Interviewer: How does a small helical protein grip a site that mixes a loop tryptophan and a nonpolar helical patch with several glutamates? The target is a phosphotyrosine protein phosphatase I domain-containing protein from unclassified Chloroflexota, and the binder is an 88-residue minibinder.

Target sequence: MIEPHSILLICTANQCRSPMAEALLKRDLFEKYPKTAWEVESAGTWAEPGHPATPFGVKAMAEFGLDTSNHKSRVVTSELVSRFQLILTMENGHKEAIQIEFPDLAERVFLLSEMSGENVEVADPVGGSFLDYQNTAKEIEKWIERGLPKIVELSG

Starting binder: MTAEELRERLRDYRRTGRFREGDSEGFQHEFEDLFQVFQSFFADHRREARARGLDLSDEEIIDLVFSDPKFQAKAERFLRYVELLEAR

In silico complex, binder last:
């Protein structure tokens, strides 16, 4: 059963980009649409279950006043993906993989920046400096802010 | 693609870091993700072997990885993805 007002954020490992996107999207939805019960979650195409968000990612989110320290990674499955009205990915490769693996759900899958009419990927900052993580967080925040009207339209 | 072909591709990529001519962008993207998983399993098996006093060759470690049920499940998922990709 698809849940209304539901969005799933996807990256590879579900430890950096998608936990940050989950937190930032929750913040913006709660602030701008507080009367709606939103379901915002994240997962990874190749995640190992049960791992925390990366320390630099947690630190970057703390600078936004957001707490991702309780995050636990999980892998995409048919059961999980089918529960969401809108699926947003960091890379075109994530989008293609989900669409190929779950073709009945292909119409729900978009690159994050497509929500504002763009086709720009969010690169993985893993292996980089804390500044790389900060820049990735700001990039994700930008795409969410620009795409929020479309995200609300397609999730509900 | 067969499991034997996947084993050959992971071995070759570990040695060269290069894709073959004709590998699609979708294949390359998902293959690189699987390769990182493979490298993690490889390192774990080598460490476990060395803890038991065994200095196994790379090929012997690869045999252990491909016999590991947890890795087999991941390889099977990748092989299904490739089948779906090629059917398009």
């Amino acid at each position: 059963m698809i849940e209304p007002h539901s969005i799933l954020l996807i990256c590879t490992a579900n430890q950096c980009r998608s936990p940050m996107a989950e937190a930032l999207l929750k913040r913006d939805l709660f602030e701008k649409y507080p009367k709606t019960a939103w379901e915002v979650e994240s997962a990874g195409t190749w995640a190992e279950p049960g791992h925390p968000a990366t320390p630099f990612g947690v630190k970057a989110m703390a600078e936004f006043g957001l707490d991702t320290s309780n995050h636990k990674s999980r892998v995409v499955t048919s059961e999980l993906v089918s529960r969401f009205q809108l699926i947003l990915t960091m890379e075109n490769g994530h989008k293609e993989a989900i669409q190929i693996e779950f073709p009945d759900l292909a119409e729900r899958v978009f690159l994050l920046s497509e929500m504002s009419g763009e086709n720009v990927e969010v690169a993985d900052p893993v292996g980089g400096s804390f500044l790389d993580y900060q820049n990735t967080a700001k990039e994700i925040e930008k795409w969410i802010e620009r795409g929020l009207p479309k995200i609300v339209e397609l999730s509900g | 693609m067969t499991a034997e072909e996947l084993r050959e591709r992971l071995r070759d990529y570990r040695r060269t870091g290069r894709f073959r001519e004709g590998d699609s962008e979708g294949f390359q993207h998902e293959f690189e993700d699987l390769f990182q998983v493979f490298q993690s399993f490889f390192a774990d098996h080598r460490r476990e072997a060395r803890a038991r006093g065994l200095d196994l060759s790379d090929e012997e470690i690869i045999d252990l990885v491909f016999s590991d049920p947890k890795f087999q499940a991941k390889a099977e998922r990748f092989l299904r993805y490739v089948e779906l990709l090629e059917a398009r």

Designer: It has to cover nonpolar surface while accommodating the charges nearby. All structures and outcomes here are computed predictions, with no assay behind them. Each mutant carries swaps in the binder and is compared with the current lead, the best design so far.

Interviewer: What do tyrosine in place of Phe78 and phenylalanine in place of Leu85 do to affinity?

Designer: They sharply reduce predicted affinity. In binder helix 4, Phe78 rests against target Trp46, while Leu85 grazes target Glu96 and Ile100. The mutant cannot be placed reliably. An added hydroxyl or extra bulk may fit poorly, but neither swap is isolated.

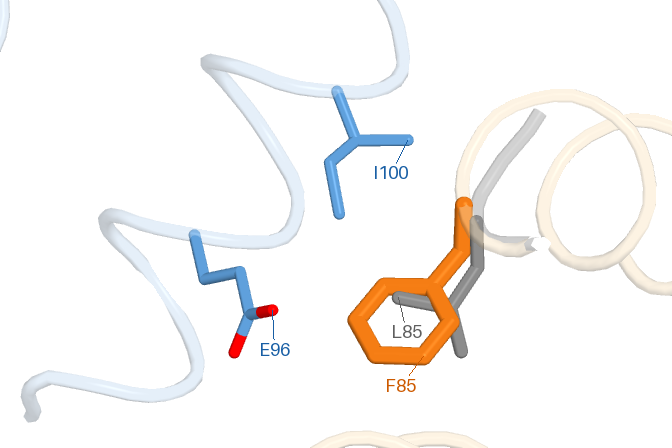
Phenylalanine in place of Leu85, overlaid on the lead's pose near target Glu96 and Ile100, with the old side chain gray, the new orange and the target blue. Dashes in these pictures mark polar contacts in a single prediction; the description keeps to bonds found in a majority of the models.

Interviewer: How would you describe the impact of aspartate in place of His29 and glutamine in place of Asp33?

Designer: Strongly negative, the predictions say. In binder helix 2, His29 hydrogen-bonds to target Glu91, and Asp33 lies against target Thr12 and Trp46. No dependable pose emerges, so repulsion between the new aspartate and that glutamate is only a possibility.

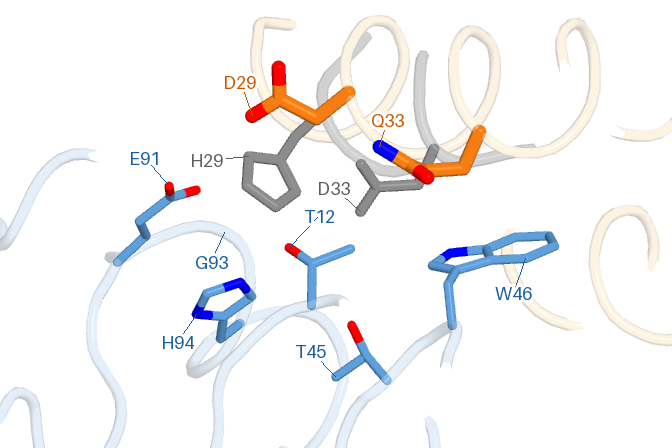
Aspartate in place of His29 and glutamine in place of Asp33, near target Thr12, Trp46, Glu91 and His94.

Interviewer: Is binding preserved with asparagine in place of Val37 and valine in place of Arg77?

Designer: No, predicted binding falls steeply, leaving the pose uncertain. Binder Val37 only brushes target Trp46, but binder Arg77 hydrogen-bonds to the target's Thr45 backbone and forms a salt bridge with its Glu101. A valine side chain can do neither, though the asparagine may share the blame.

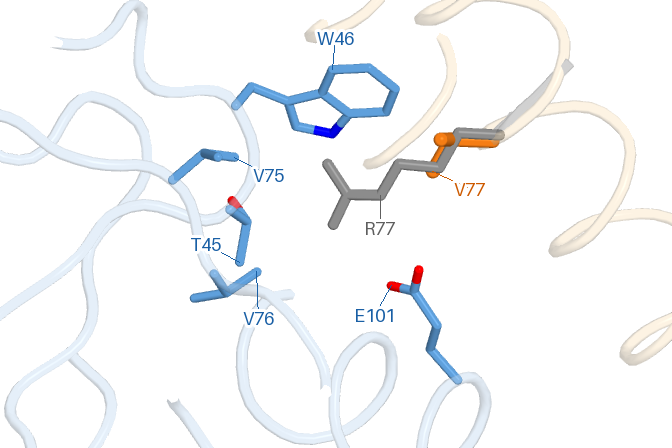
Valine in place of Arg77, overlaid on the lead's pose near target Thr45, Trp46 and Glu101.

Interviewer: Does phenylalanine in place of Leu34 favour or disfavour binding?

Designer: It greatly favours predicted binding, and this mutant becomes the current lead. Both side chains touch target Trp46 from helix 2, and binder Arg77 now meets that tryptophan too. A broad aromatic ring probably complements the indole better than leucine does.

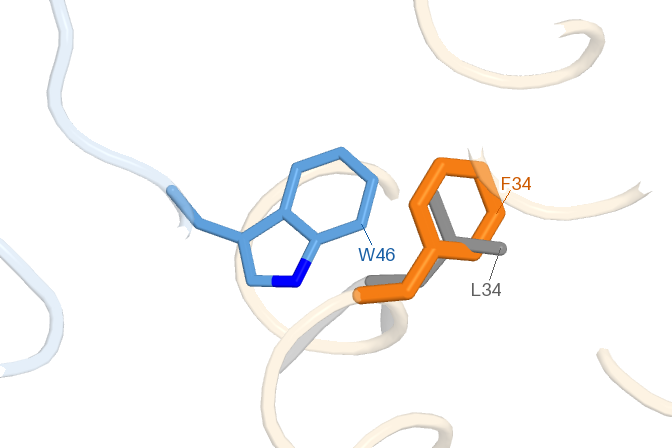
Phenylalanine in place of Leu34, beside target Trp46.

Interviewer: Do alanine in place of Glu30 and leucine in place of Phe78 help or hurt?

Designer: They hurt modelled binding badly. Binder Glu30 hydrogen-bonds to target Trp46 and touches target Ala97, whereas alanine makes no lasting contact. The leucine still reaches the tryptophan. Binder His29 trades target Glu91 for Glu96, which loses its salt bridge to binder Arg88. Together, the smaller side chains may leave the interface underfilled.

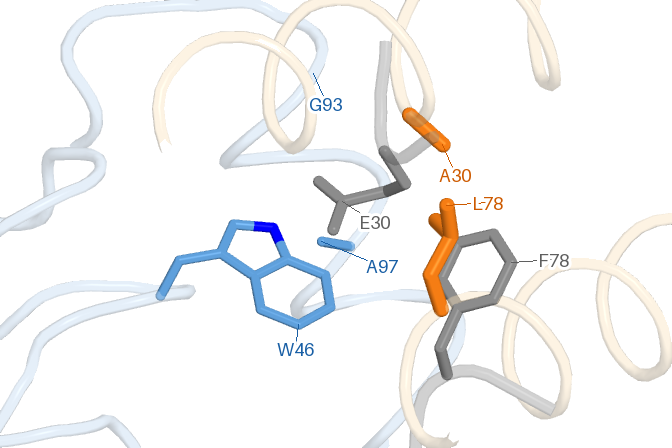
Alanine in place of Glu30 and leucine in place of Phe78, near target Trp46, Gly93 and Ala97.

Interviewer: How do methionine in place of Phe34 and methionine in place of Tyr81 alter the interaction?

Designer: The computed interaction is greatly diminished, with no trustworthy pose. The binder gives up the ring at 34 against target Trp46 and the ring at 81 against target Ala97 and Ile100. Flexible methionines may reproduce those shapes poorly, though their separate costs are unknown.

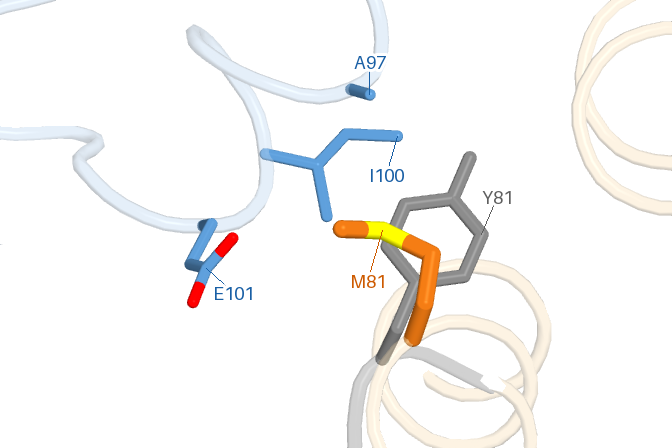
Methionine in place of Tyr81, near target Ala97, Ile100 and Glu101.

Interviewer: What happens to affinity with asparagine in place of both Gly26 and His29?

Designer: It is predicted to drop sharply. Binder Gly26 skims target Glu96, while binder His29 bonds to target Glu91 and touches target Gly93. The mutant's placement is unresolved. Losing the histidine may matter, as may crowding where the glycine sits.

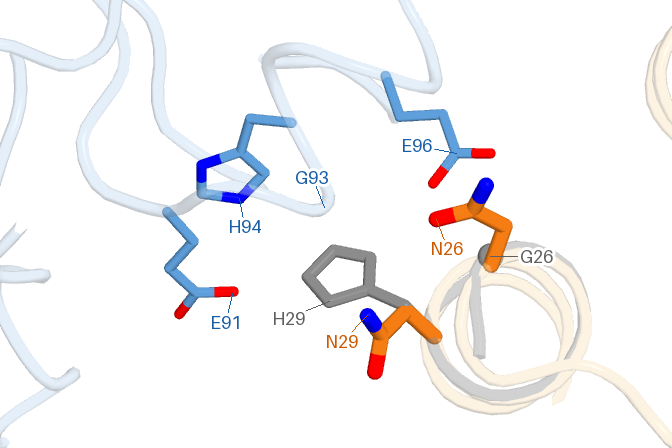
Asparagine in place of Gly26 and His29, overlaid on the lead's pose near target Glu91, Gly93 and Glu96.

Interviewer: What is the impact of tyrosine in place of Arg77?

Designer: Very negative for predicted binding, and no clear pose remains. The arginine engages the target's Thr45 backbone, Trp46 and Glu101. Tyrosine could in principle lie against an indole, but it lacks the charge and flexible reach that seem useful here.

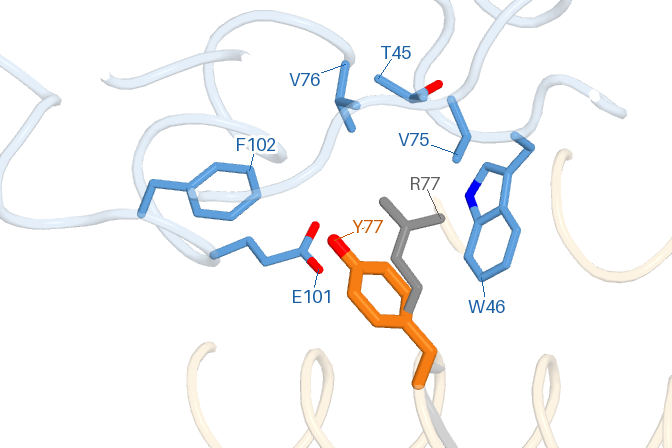
Tyrosine in place of Arg77, overlaid on the lead's pose near target Thr45, Trp46 and Glu101.

Interviewer: Does binding hold up with leucine in place of His29 and asparagine in place of Lys74?

Designer: No, it is expected to be far weaker. Leucine cannot supply the histidine's hydrogen bond to target Glu91, and asparagine cannot replace the lysine's salt bridge to target Glu48. Either loss could contribute, but there is no reliable structure to consult.

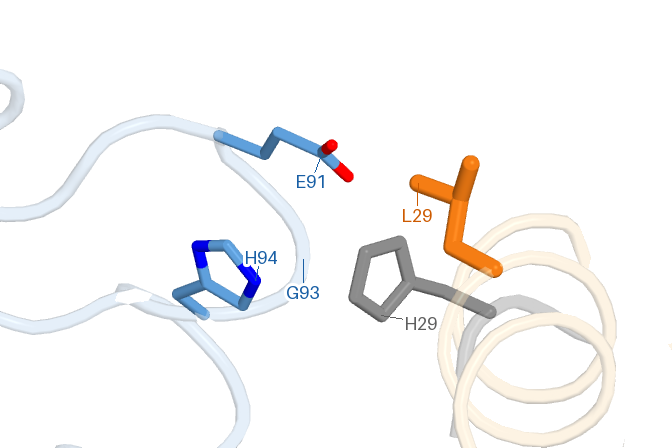
Leucine in place of His29, near target Glu91, Gly93 and His94.

Interviewer: Is lysine in place of Arg77 favourable or unfavourable?

Designer: Strongly unfavourable in the predictions. Lysine keeps the contacts with the target's Thr45 backbone and Trp46 but loses the salt bridge to its Glu101. Binder Glu30 also shifts its packing from target Ala97 to Trp46. Positive charge alone seems insufficient, perhaps because arginine's broad, flat tip spans partners that lysine cannot.

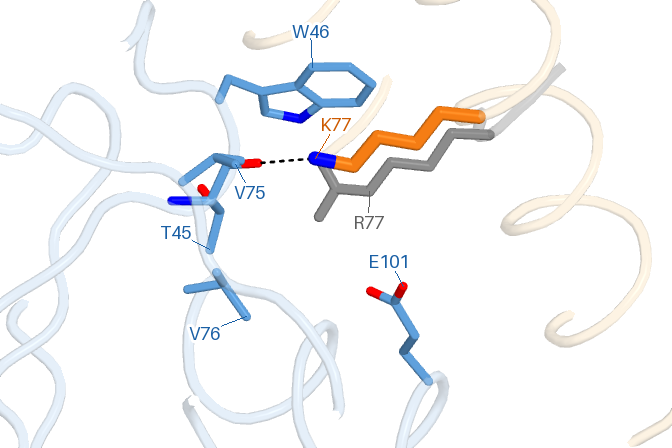
Lysine in place of Arg77, near target Thr45, Trp46 and Glu101.

Interviewer: Leucine in place of Glu30, with methionine in place of Val37: help or hurt?

Designer: The pair helps predicted binding and joins the current lead. Binder Leu30 gives up the hydrogen bond to target Trp46 and lies against target Glu96 and Ala97. Methionine, like the valine in the preceding lead, touches the tryptophan. Binder Asp33 gains hydrogen bonds to target Thr45 and Trp46, while binder His29 leaves target Glu91 for Asn92. The aspartate may take over the glutamate's polar role as nonpolar packing improves, but neither swap earns separate credit.

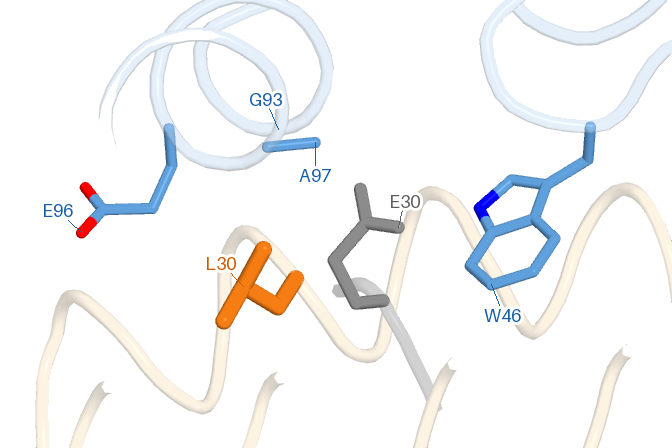
Leucine in place of Glu30, near target Trp46, Glu96 and Ala97.

Interviewer: How does the interaction change with methionine in place of Lys74 and leucine in place of Arg77?

Designer: The modelled interaction is diminished. Both new side chains still touch target Trp46, but the hydrogen bonds to the target's Thr45 and Trp46 backbone disappear. So does Lys74's salt bridge to target Glu48, although binder Lys70 picks that up. Nonpolar contact apparently cannot fully replace polar bonds to this loop.

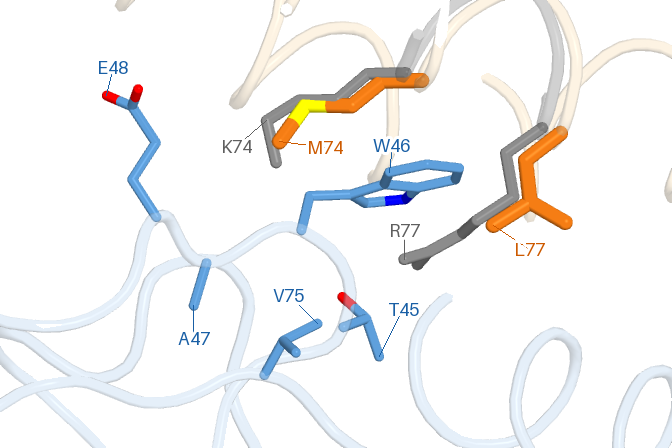
Methionine in place of Lys74 and leucine in place of Arg77, near target Thr45, Trp46 and Glu48.

Interviewer: What do leucine in place of Phe34 and threonine in place of Gln36 do to affinity?

Designer: They greatly reduce expected affinity, and the pose becomes doubtful. Leucine has already fared worse than phenylalanine against target Trp46. Binder Gln36 hydrogen-bonds to target Thr12, Arg17 and Glu91, and threonine may be too short to do likewise.

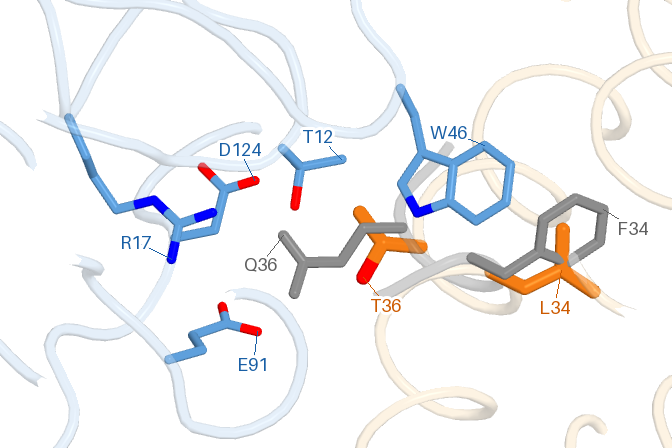
Leucine in place of Phe34 and threonine in place of Gln36, near target Thr12, Arg17, Trp46 and Glu91.

Interviewer: How would you describe the impact of isoleucine in place of Tyr81?

Designer: Negligible for predicted binding, so the current lead stays. Isoleucine keeps contact with target Trp46, Ile100 and Glu101 but drops the hydrogen bond to that glutamate. Binder His29 gains a hydrogen bond to target Glu96, while binder Gln36 loses target Arg17 and binder Arg88 loses its bridge to target Glu96. These changes may roughly cancel.

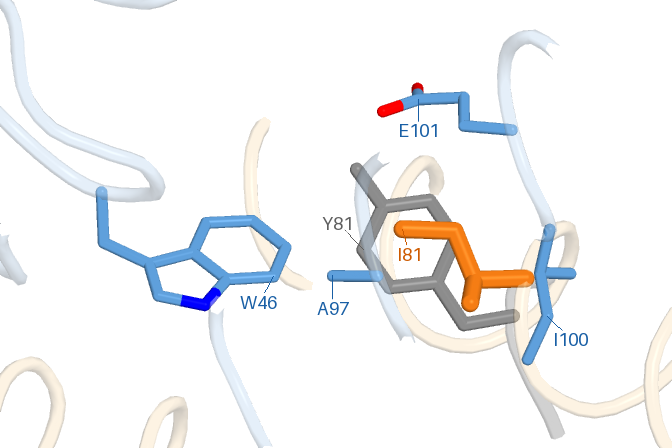
Isoleucine in place of Tyr81, near target Trp46, Ala97, Ile100 and Glu101.

Interviewer: Is binding preserved with serine in place of Gly26 alongside isoleucine in place of Tyr81?

Designer: Preserved and improved, by prediction, and both swaps enter the current lead. Where glycine scarcely reaches target Glu96, serine hydrogen-bonds to it. The isoleucine behaves as before, and binder Arg77 adds packing against target Glu101. Since isoleucine alone is neutral, the serine probably supplies the gain, at least in this pairing.

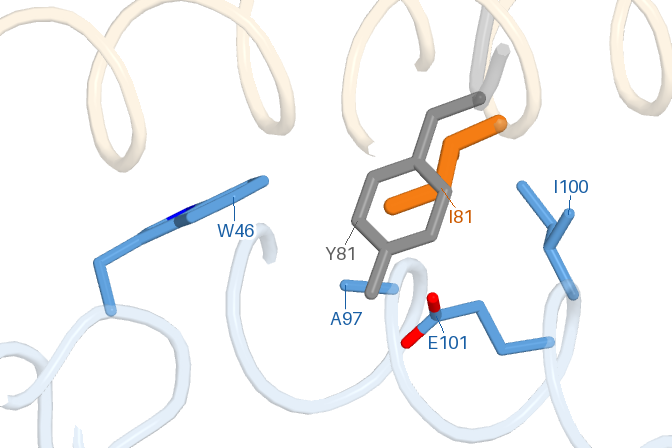
Isoleucine in place of Tyr81, with target Trp46, Ala97, Ile100 and Glu101.

Interviewer: Do threonine in place of His29 and tyrosine in place of Arg77 favour or disfavour binding?

Designer: They heavily disfavour computed binding, with no convincing placement. In the current lead, His29 touches target Asn92 and bonds to target Glu96, while binder Arg77 spans target Thr45, Trp46 and Glu101. This tyrosine is damaging alone in an earlier lead, so the threonine's share is unclear.

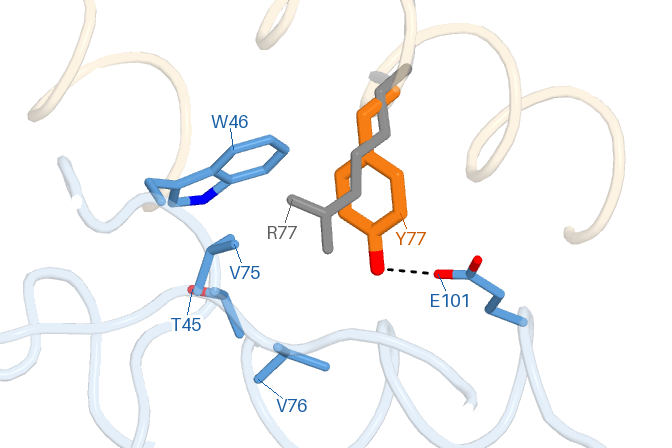
Tyrosine in place of Arg77, near target Thr45, Trp46 and Glu101.

Interviewer: Do histidine in place of Asp33 and phenylalanine in place of Arg88 help or hurt?

Designer: They hurt predicted binding severely. Histidine keeps the aspartate's hydrogen bonds to target Thr45 and Trp46 but loses those to target Thr12 and His94. Binder Gln36 also loses its bonds to target Thr12 and Glu91, and binder Lys74 its bond to the target's Ala47 backbone. The loop arginine only grazes target Gln99 and Ile100, and phenylalanine finds no stable contact. Disrupting the polar network plausibly outweighs removing a negative charge near target Glu91, though the swaps are not separated.

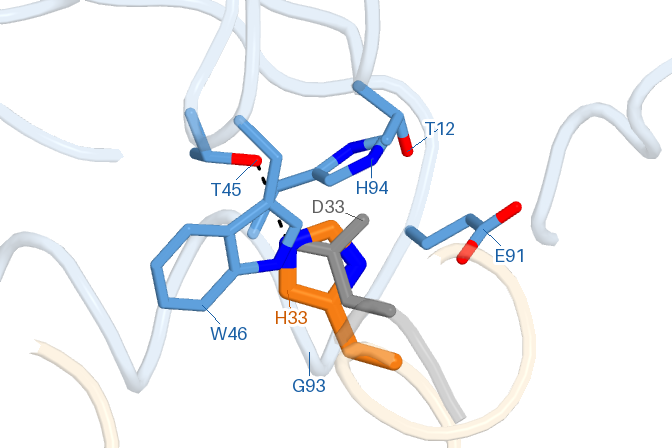
Histidine in place of Asp33, near target Thr12, Thr45, Trp46, Glu91 and His94.

Interviewer: Which design ranks best overall?

Designer: The binder carrying Ser26, Leu30, Phe34, Met37 and Ile81. Its predicted binding is far better than the start's, and its interface is modelled with confidence.

Its sequence: MTAEELRERLRDYRRTGRFREGDSESFQHLFEDFFQMFQSFFADHRREARARGLDLSDEEIIDLVFSDPKFQAKAERFLRIVELLEAR

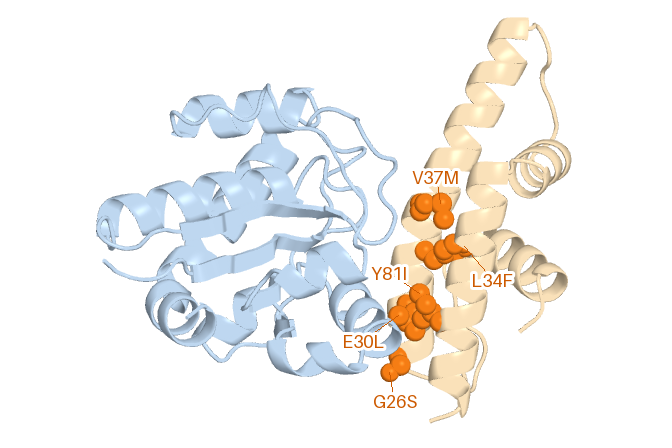
The whole final complex, with the target pale blue, the binder pale orange and side chains that differ from the start as orange spheres.

Interviewer: What does this target want from a binder?

Designer: The predictions favour surrounding target Trp46 from helices 2 and 4, with binder Phe34 the best-supported choice and Met37 and Phe78 alongside. Nonpolar binder residues Leu30, Ile81, Leu84 and Leu85 cover the patch around target Ala97 and Ile100, with tyrosine about as good at 81.

Around that core, they favour specific polar partners on the binder: Arg77 for the target's Thr45 backbone and Glu101, Lys74 for its Glu48, Ser26 and His29 for its Glu96, and Asp33 and Gln36 for the network around its Thr12. They argue against replacing binder Arg77, even with lysine, or returning to leucine at 34. On the weaker evidence of paired swaps, they also discourage shrinking binder position 30 to alanine or disturbing the binder's His29, Asp33, Gln36, Lys74 and Phe78.